What does a nanobody need in order to hold a site centred on a tryptophan, set on a strand with an arginine close by and a glutamate-rich loop at the edge? The target is the N-terminal domain of a MaoC-like dehydratase domain-containing protein from Candidatus Helarchaeota archaeon. Structures and outcomes alike are computed, not measured: whether a swap helps, harms or leaves binding unchanged is a calculated judgement.

Target sequence: MDNIIILLKEIDEVLQAISPMKIRVKQKDLIKFYEITQDSEDHYVHDGKEAAISPGYFLTLLAPMATKVMVSILGHQSLPKIRGVIHSKSEINFFKSIAYGVYNLWSRVETLQKKKGKTGNYLVLTFRMSLLNEKEEEVANDIHQFFLRVKEDDN

Starting nanobody, the first template: QVQLVESGGGLVQAGGSLTLSCVASGRIFITVGMGWFRQAPGKEREFVAAIRWPFGTTNYADSVKGRFTISRDDAKNTVYLQMNSLKPEETAVYYCAASDRYTSLDRAESFAYWGQGTQVTVSS

The predicted pose of the binder on its target:
């Protein structure tokens, strides 16, 4: 963890090896989500072909990729001993209407920062998860951050 | 900030071949597409070819389809343009470009980052 540029390059290689995922946006799953969360279906139209995607539901669609990123980083022998994810944050952006159907989800690293906390150093990994339609247009993304605990002996 | 450096230009006989390279550095992770444009003296810059992430989908100008091939090497952060059966009218400065947005990649406006260009001269 002495050279952040080298570490960022290694993380980029890990993320580039993760294949895009097919993500299905289904009406029944959206209905179930709103029932479970006691959320309004005010954007849901029974006759409509377009989904009323809340940020909360969108995050559930992306969870498999976020999990794959975490597992891939924690399991990689060339990376420092990352002890786990302390915290995560999302910045969700919607660009185009989302019809029910199949999409491709992929991720790319954006930045890596070393930070000093009260109990030792940690890393902030920023990566973008992009939801692409069949024309390879980005309909939405999540600029996602993992706050990573690393094994370090300076405390 | 993405920096792009082209190489591989030069003088070639009509009907010959040439490979251009574009090496990307800096915040290359933000790029979702890269491409080649060219500009002959007294003419507007025109699209040649583009490749996009993650699937490697390519697009070519009609005038070069079948003769030019764009490819990428992610380990080297490099995009290549293999140019075969070159014609004298393809004499131009060739520019590498990169986009950080999922847009149509056959228009110069879609590209935020540009190299300085490499000269290709095709003699008759």
């Amino acid at each position: 963890m002495d050279n952040i540029i080298i570490l960022l390059k290694e993380i980029d290689e890990v993320l580039q090896a993760i294949s895009p995922m097919k993500i299905r946006v289904k009406q029944k799953d959206l209905i179930k989500f709103y029932e479970i969360t006691q959320d309004s279906e005010d954007h849901y139209v029974h006759d409509g072909k377009e989904a009323a995607i809340s940020p909360g539901y969108f995050l559930t669609l992306l969870a498999p990729m976020a999990t794959k990123v975490m597992v891939s980083i924690l399991g990689h022998q060339s990376l420092p001993k990352i002890r786990g994810v302390i915290h995560s944050k999302s910045e969700i952006n919607f660009f185009k209407s989302i019809a029910y159907g199949v999409y491709n989800l992929w991720s790319r690293v954006e930045t890596l920062q070393k930070k000093k906390g009260k109990t030792g150093n940690y890393l902030v990994l920023t990566f973008r998860m992009s939801l692409l339609n069949e024309k390879e247009e980005e309909v939405a993304n999540d600029i996602h951050q993992f706050f990573l605990r690393v094994k370090e002996d300076d405390n | 900030q993405v920096q792009l450096v082209e190489s591989g230009g030069g003088l070639v006989q009509a009907g010959g071949s040439l490979t251009l390279s574009c090496v990307a550095s800096g915040r290359i992770f933000i790029t979702v597409g890269m491409g080649w444009f060219r500009q002959a003296p007294g003419k507007e810059r025109e699209f040649v070819a583009a490749i996009r992430w993650p699937f490697g989908t390519t697009n070519y100008a009609d005038s070069v389809k079948g003769r030019f091939t764009i490819s990428r090497d992610d380990a080297k952060n490099t995009v290549y343009l293999q140019m075969n059966s070159l014609k004298p009218e393809e004499t131009a400065v060739y520019y590498c470009a990169a986009s950080d947005r999922y847009t149509s990649l056959d228009r110069a406006e879609s590209f935020a980052y540009w190299g300085q260009g490499t000269q290709v001269t095709v003699s008759s």

Numbering runs sequentially along each chain. The tryptophan is target W106. In the starting model, binder W53, P54 and F55 in CDR2 cover target W106, P20 and N104, while T57 hydrogen-bonds to target E136 and R52 to that residue's backbone. In CDR1, F29 rests against target L8, D12 and V109, and the backbone of T31 hydrogen-bonds to target R108. In CDR3, Y102 touches target W106, L132 and E138. Each candidate below alters the current template, which is replaced only when a candidate ranks above it.

Problem: What happens with T to I at position 31 in CDR1 and P to R at position 54 in CDR2?

Solution: The pair is predicted to weaken binding, so the template stays. T31 had offered a backbone hydrogen bond to target R108, and P54 had sat against target P20 and W106. The new model settles on no reliable placement, so no replacement contacts can be read. Size may matter at position 54, where a compact proline becomes a long, charged chain.

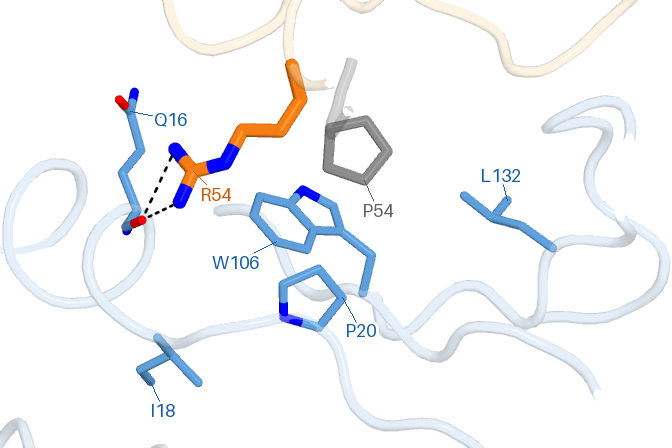
Binder P to R at position 54, with the old side chain in gray, the new one in orange and target residues, including P20 and W106, in blue. Each close-up shows one of several predicted models, with close polar atoms joined by dashes; the text counts only contacts that most of the models share.

Problem: Does the template gain from T to I at position 31, T to S at position 57 in CDR2 and T to S at position 103 in CDR3?

Solution: This candidate is disfavored by the calculation, and the template is kept. T57 had both touched and hydrogen-bonded to target E136; T103 had no steady partner. Serine keeps the hydroxyl but loses a methyl group, perhaps costing some contact at position 57. That is a small change, and with no dependable model the contacts don't fully explain the result.

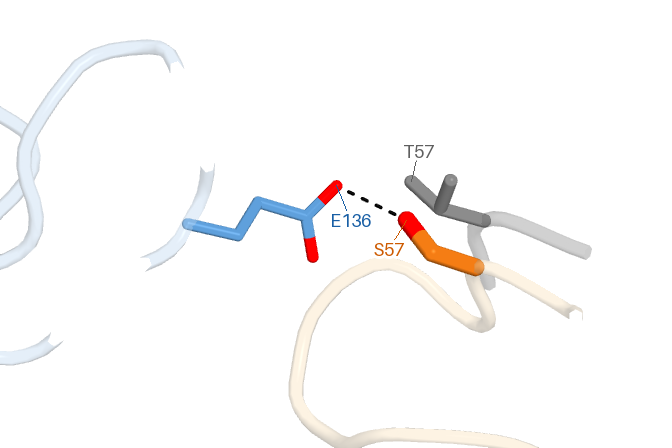
Binder T to S at position 57, beside target E136.

Problem: Can polar side chains replace two aromatic ones, with F to N at positions 29 and 55, alongside Y to F at position 102?

Solution: The modelled interface deteriorates, and the template does not change. F29 had covered target L8, D12 and V109; F55 had covered target P20, N104 and E136; Y102 had hydrogen-bonded to target W106. The likeliest cost is the loss of two broad nonpolar rings, though the trio was tested together and its binding arrangement is unresolved.

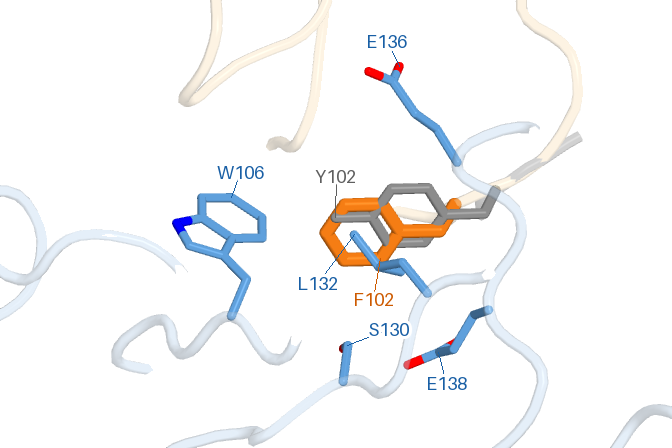
Binder Y to F at position 102, near target W106, S130, L132, E136 and E138.

Problem: What if CDR1 takes F to W at position 29 and T to P at position 31, while CDR3 takes Y to R at position 102?

Solution: Binding is predicted to weaken, leaving the template in place. The backbone of T31 had hydrogen-bonded to target R108, and proline has less capacity for backbone hydrogen bonds, which may contribute. Y102 also gives up the ring that lay against target W106 and L132. The candidate's own contacts are too uncertain to apportion blame.

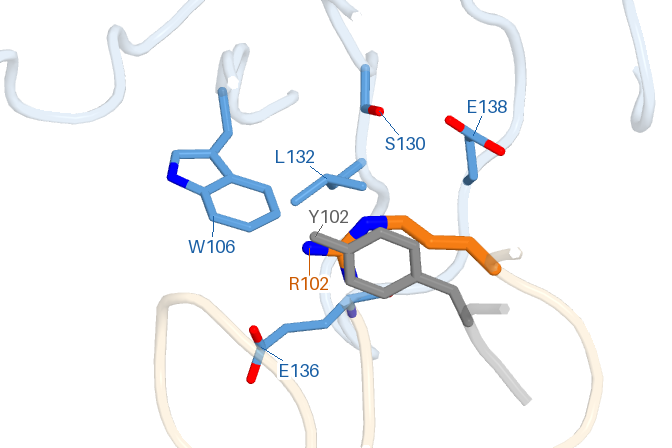
Binder Y to R at position 102, near target W106, S130, L132, E136 and E138.

Problem: How does the template respond to R to P at position 27, F to Y at position 29 and R to S at position 52?

Solution: The combination is computed to be unfavorable and is not carried forward. R27 had only grazed target E110 and T111, whereas the R52 side chain had hydrogen-bonded to the backbone of target E136. Both arginines become much shorter, uncharged residues, so lost reach is a plausible reason. No trustworthy new contacts emerge to test it.

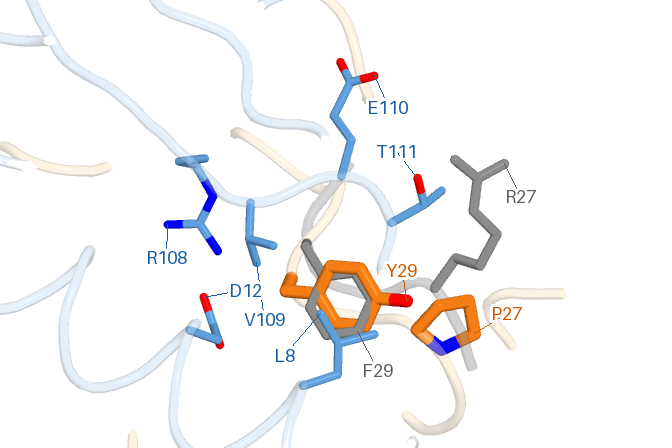
Binder F to Y at position 29 and R to P at position 27, with target L8, D12, R108, V109, E110 and T111.

Problem: Would F to G at position 29, V to W at position 32 and T to R at position 57 suit the site?

Solution: Together they are predicted to be damaging, and the template remains. Glycine has no side chain to replace the ring that F29 laid against target L8, D12 and V109, a probable loss. V32 had only skimmed target W106 and R128. Arginine at position 57 might look attractive beside target E136, but the model finds no firm placement in which to show such a benefit.

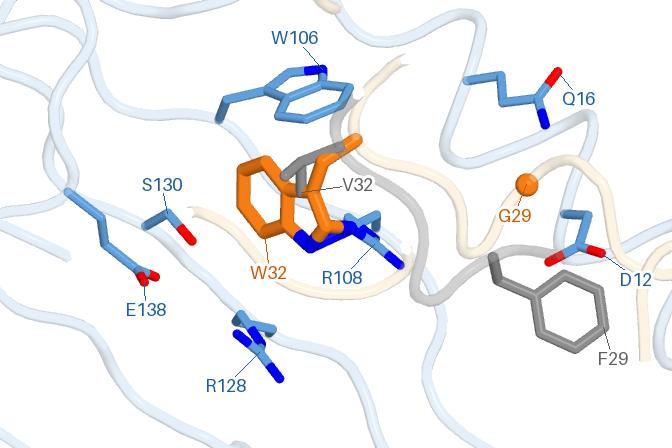
Binder F to G at position 29 and V to W at position 32, with target residues including D12, Q16, W106, R108 and R128.

Problem: Are milder changes accepted: I to V at position 28, P to I at position 54 and F to Y at position 55?

Solution: The calculation strongly disfavors this set, and the template holds. I28 had made only slight contact with target R108, but P54 and F55 had together covered target P20, W106, N104 and E136. Tyrosine adds a polar hydroxyl to that nonpolar surface, which may hurt. Even so, the contacts do not account for so large a drop.

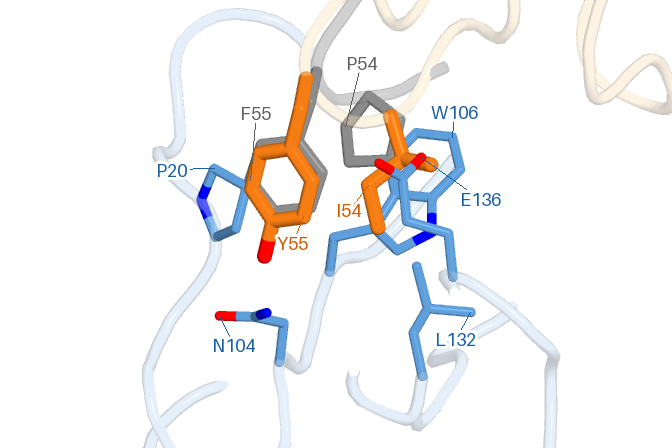
Binder P to I at position 54 and F to Y at position 55, laid onto the earlier design's pose, with target P20, N104, W106, L132 and E136.

Problem: What follows from R to T at position 27, F to W at position 29 and T to E at position 31?

Solution: Binding is predicted to weaken greatly, so the template is retained. The changes remove a positive charge and add a negative one in a loop close to target D12 and E110; repulsion from those acids is a reasonable suspicion. Target R108 is also nearby, however, and no reliable contact with glutamate at position 31 is modelled.

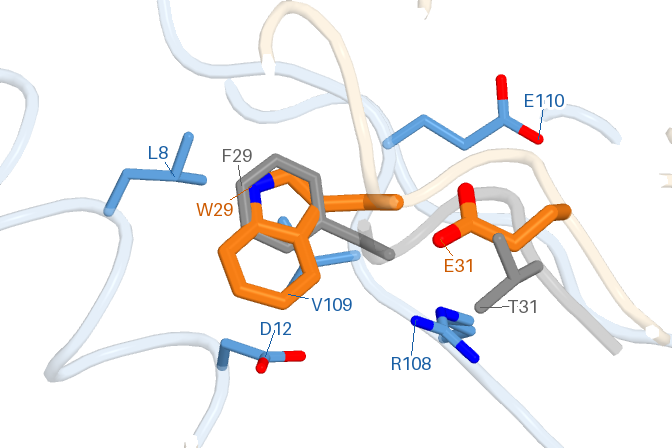
Binder F to W at position 29 and T to E at position 31, near target L8, D12, R108, V109 and E110.

Problem: What do F to L at position 29, W to R at position 53 and T to Y at position 57 do as a group?

Solution: The modelled interface improves, and this candidate becomes the template. The nanobody shifts on the target. L29 now meets target D12 and Q16, R53 still covers target W106, and Y57 reaches target K135 and E136, with a backbone hydrogen bond to E136. R27 gains a salt bridge with target D12, contact with L8 and a hydrogen bond to the backbone of V109. Y102 loses its hold on W106. The new charge pairing may help, but no single swap can claim the gain.

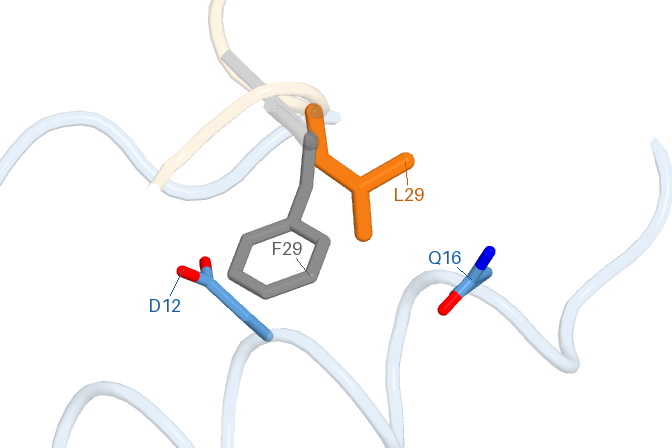
Binder F to L at position 29, with the old binder laid onto the new pose, near target D12 and Q16.

Problem: Starting from that template, what do V to T at position 32 and Y to P at position 102 change?

Solution: The pair is predicted to be advantageous and forms the next template. T32 makes fuller contact with target R108 than V32 did. P102 keeps contact with target E138 but gives up tyrosine's hydrogen bond to R108 and its contacts with S130 and L132. Elsewhere, R52 hydrogen-bonds to the backbone of target E136 and P54 touches L132. These gains may outweigh the losses, though the two swaps are not separated.

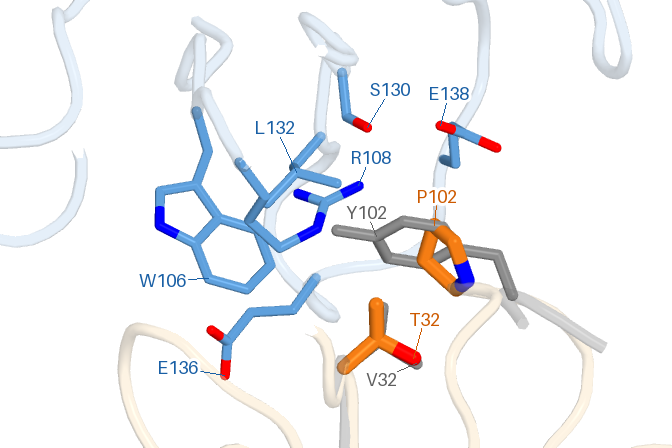
Binder Y to P at position 102 and V to T at position 32, with target residues including W106, R108, L132 and E138.

Problem: Could T to P at position 32, R back to W at position 53 and T to S at position 103 fit this template?

Solution: The calculation finds the trio strongly unfavorable, and the template is unchanged. T32 had been in contact with target R108, and R53 with target W106. Proline removes threonine's hydroxyl, a possible drawback beside a charged arginine. Tryptophan had served at position 53 in the starting model, but its return comes with other swaps and without a clear placement, so its own effect is unknown.

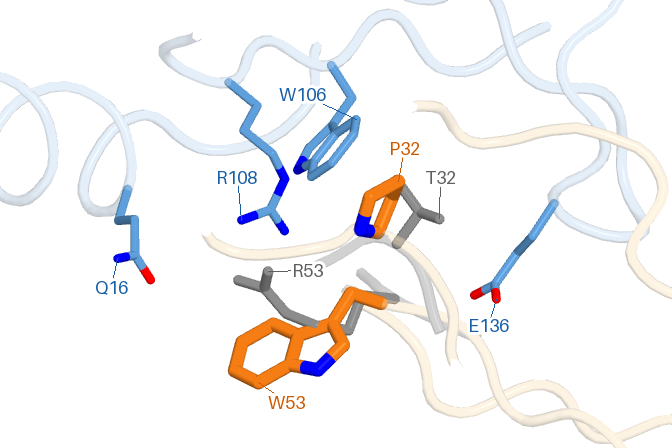
Binder R to W at position 53 and T to P at position 32, with target Q16, W106, R108 and E136.

Problem: Can CDR2 lose both aromatic rings, through F to I at position 55 and Y to K at position 57?

Solution: The pair is predicted to be highly damaging, and the template stands. F55 had covered target P20, N104 and E136; Y57 had lain against target K135 and E136. Both also made backbone hydrogen bonds to E136. Losing two rings at once probably removes much of the contact surface, but which loss matters more is not shown.

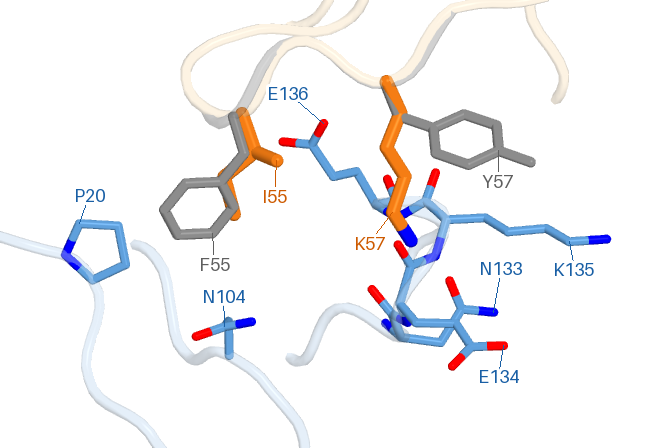
Binder F to I at position 55 and Y to K at position 57, laid onto the earlier design's pose, with target P20, N104 and N133 to E136.

Problem: How do I to T at position 28, T to L at position 31 and R to H at position 52 fare together?

Solution: They are favored by the calculation and carried forward as the template. H52 retains the contact with target E136 and the side-chain hydrogen bond to its backbone, so histidine appears able to do arginine's job here. T28 has no steady partner, and L31 merely skims target W106. Alongside these, the backbone of I30 hydrogen-bonds to target R108, P102 reaches L132 and S104 hydrogen-bonds to E137. The source of the gain remains shared.

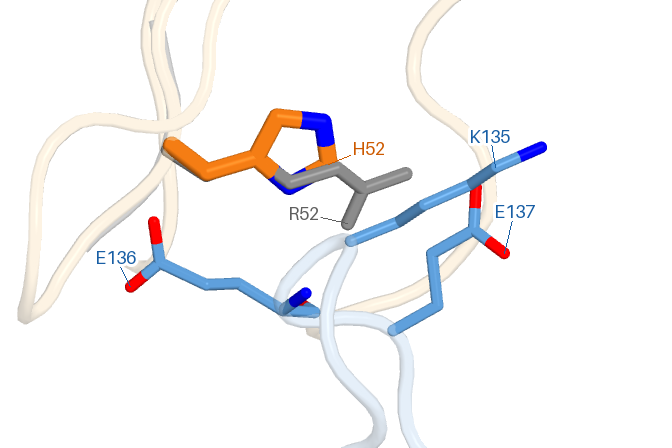
Binder R to H at position 52, near target K135, E136 and E137.

Problem: Are T to I at position 32 and Y to R at position 57 compatible with the template?

Solution: Binding is predicted to weaken sharply, and neither swap is kept. T32 had touched target W106 and R108, while Y57 had covered target K135 and E136. Arginine could attract E136 but also brings a positive charge towards K135, a plausible conflict. The unsettled model leaves the roles of the two swaps entangled.

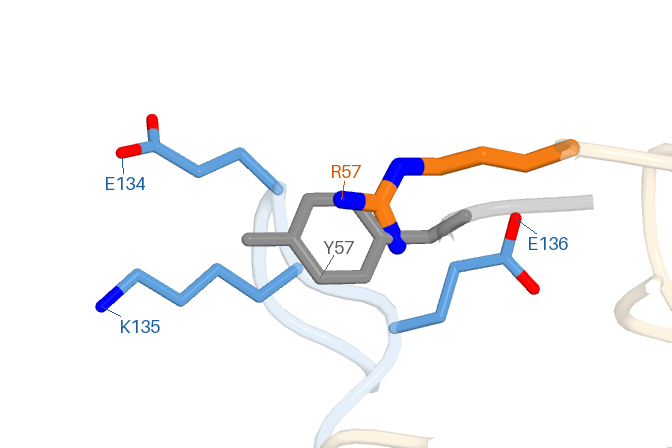
Binder Y to R at position 57, beside target E134, K135 and E136.

Problem: Does a longer side chain help, with P to M at position 54 and T to Y at position 103?

Solution: This candidate is computed to be very unfavorable, so the template persists. P54 had been in contact with target P20, W106 and L132, and T103 had just brushed target E137. Methionine is longer and more flexible than proline and may fill the space less neatly. Tyrosine at position 103 could equally be at fault.

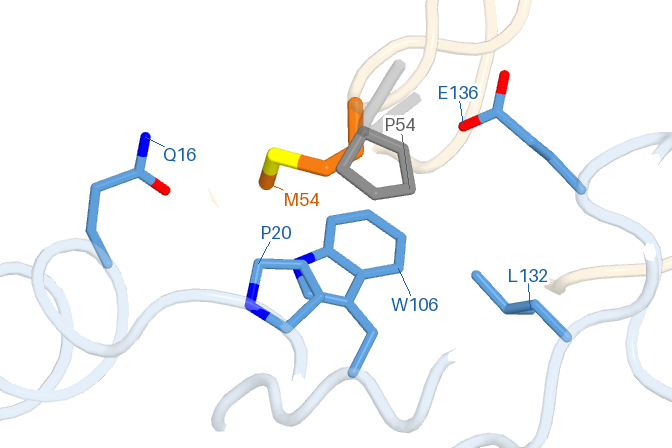
Binder P to M at position 54, laid onto the earlier design's pose, with target Q16, P20, W106, L132 and E136.

Problem: What is the effect of I to E at position 30, Y to N at position 57 and S to R at position 104?

Solution: The modelled interface deteriorates markedly, and the template is preserved. The backbone of I30 and the side chain of S104 had hydrogen-bonded to target R108 and E137, respectively. Y57 had covered target K135 and E136, and asparagine supplies no ring to do the same, a likely part of the loss. Opposite charges at positions 30 and 104 evidently do not rescue the group.

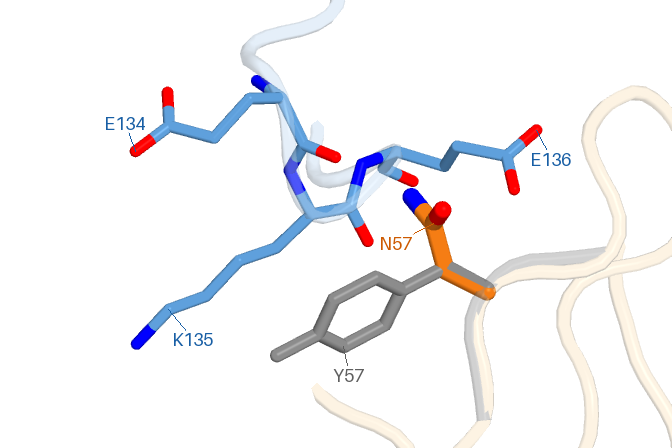
Binder Y to N at position 57, laid onto the earlier design's pose, with target E134, K135 and E136.

Problem: And P to V at position 54 with S to P at position 104?

Solution: The two are predicted to be severely damaging, and the template again stays. P54 had touched target P20, W106 and L132; S104 had hydrogen-bonded to target E137. Proline has no side-chain hydroxyl with which to keep that bond, which may explain part of the fall. Valine's share cannot be isolated.

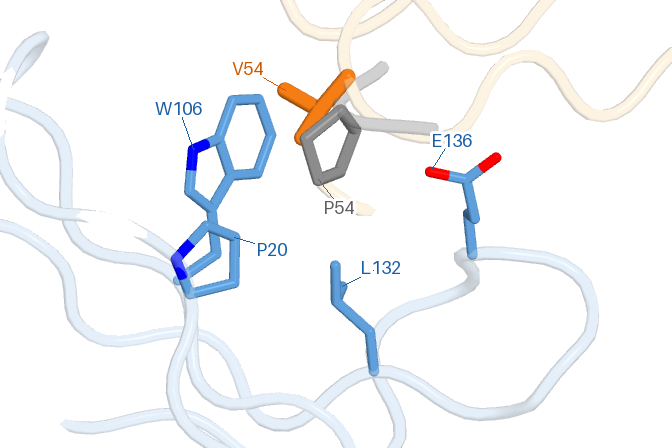
Binder P to V at position 54, laid onto the earlier design's pose, with target P20, W106, L132 and E136.

Which design ranks best overall? It is the template formed by T28, L31 and H52 on top of the earlier accepted swaps, L29, T32, R53, Y57 and P102. The calculation places it far ahead of the starting nanobody.

Final sequence: QVQLVESGGGLVQAGGSLTLSCVASGRTLILTGMGWFRQAPGKEREFVAAIHRPFGYTNYADSVKGRFTISRDDAKNTVYLQMNSLKPEETAVYYCAASDRPTSLDRAESFAYWGQGTQVTVSS

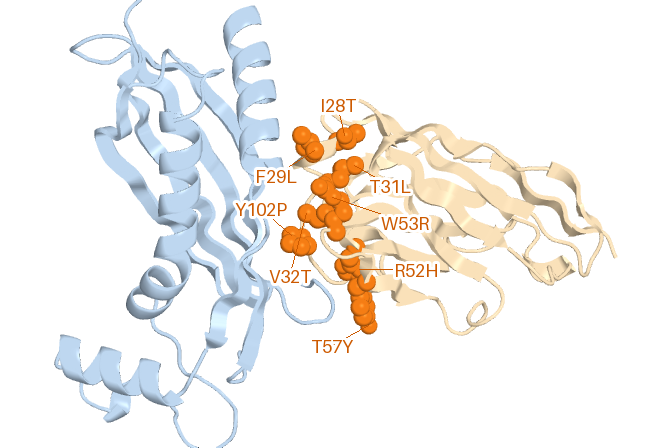
The whole final complex, with the target in pale blue, the binder in pale orange and side chains that differ from the start as orange spheres.

What, then, does this target want from a binder? The predictions favor a CDR2 that covers target W106, P20 and the E136 loop. P54 and F55 were never replaced successfully: arginine, isoleucine, methionine and valine all failed at position 54, as did asparagine, tyrosine and isoleucine at position 55, though always alongside other swaps. Position 57 favors tyrosine's broad ring in the later template; lysine, arginine and asparagine appeared only in losing combinations. Position 52 seems to need a side chain that can reach the backbone of target E136, as arginine and histidine do. Arginine works at position 53 against W106.

In CDR1, the predictions favor keeping R27, whose positive charge pairs with target D12, with leucine at position 29 and threonine at position 32 beside target R108. In CDR3, a compact proline at position 102 and a hydrogen-bonding serine at position 104 suit the glutamates E138 and E137. One blemish remains: binder R101 lies close to target R128, like charge near like, and no swap was tried there.

What should be avoided? The predictions advise against trimming the CDR2 rings, replacing P54, or removing the charge at position 27. Because every candidate combined swaps, these are leanings rather than proven single-residue rules, and whether any of these designs truly binds is unknown.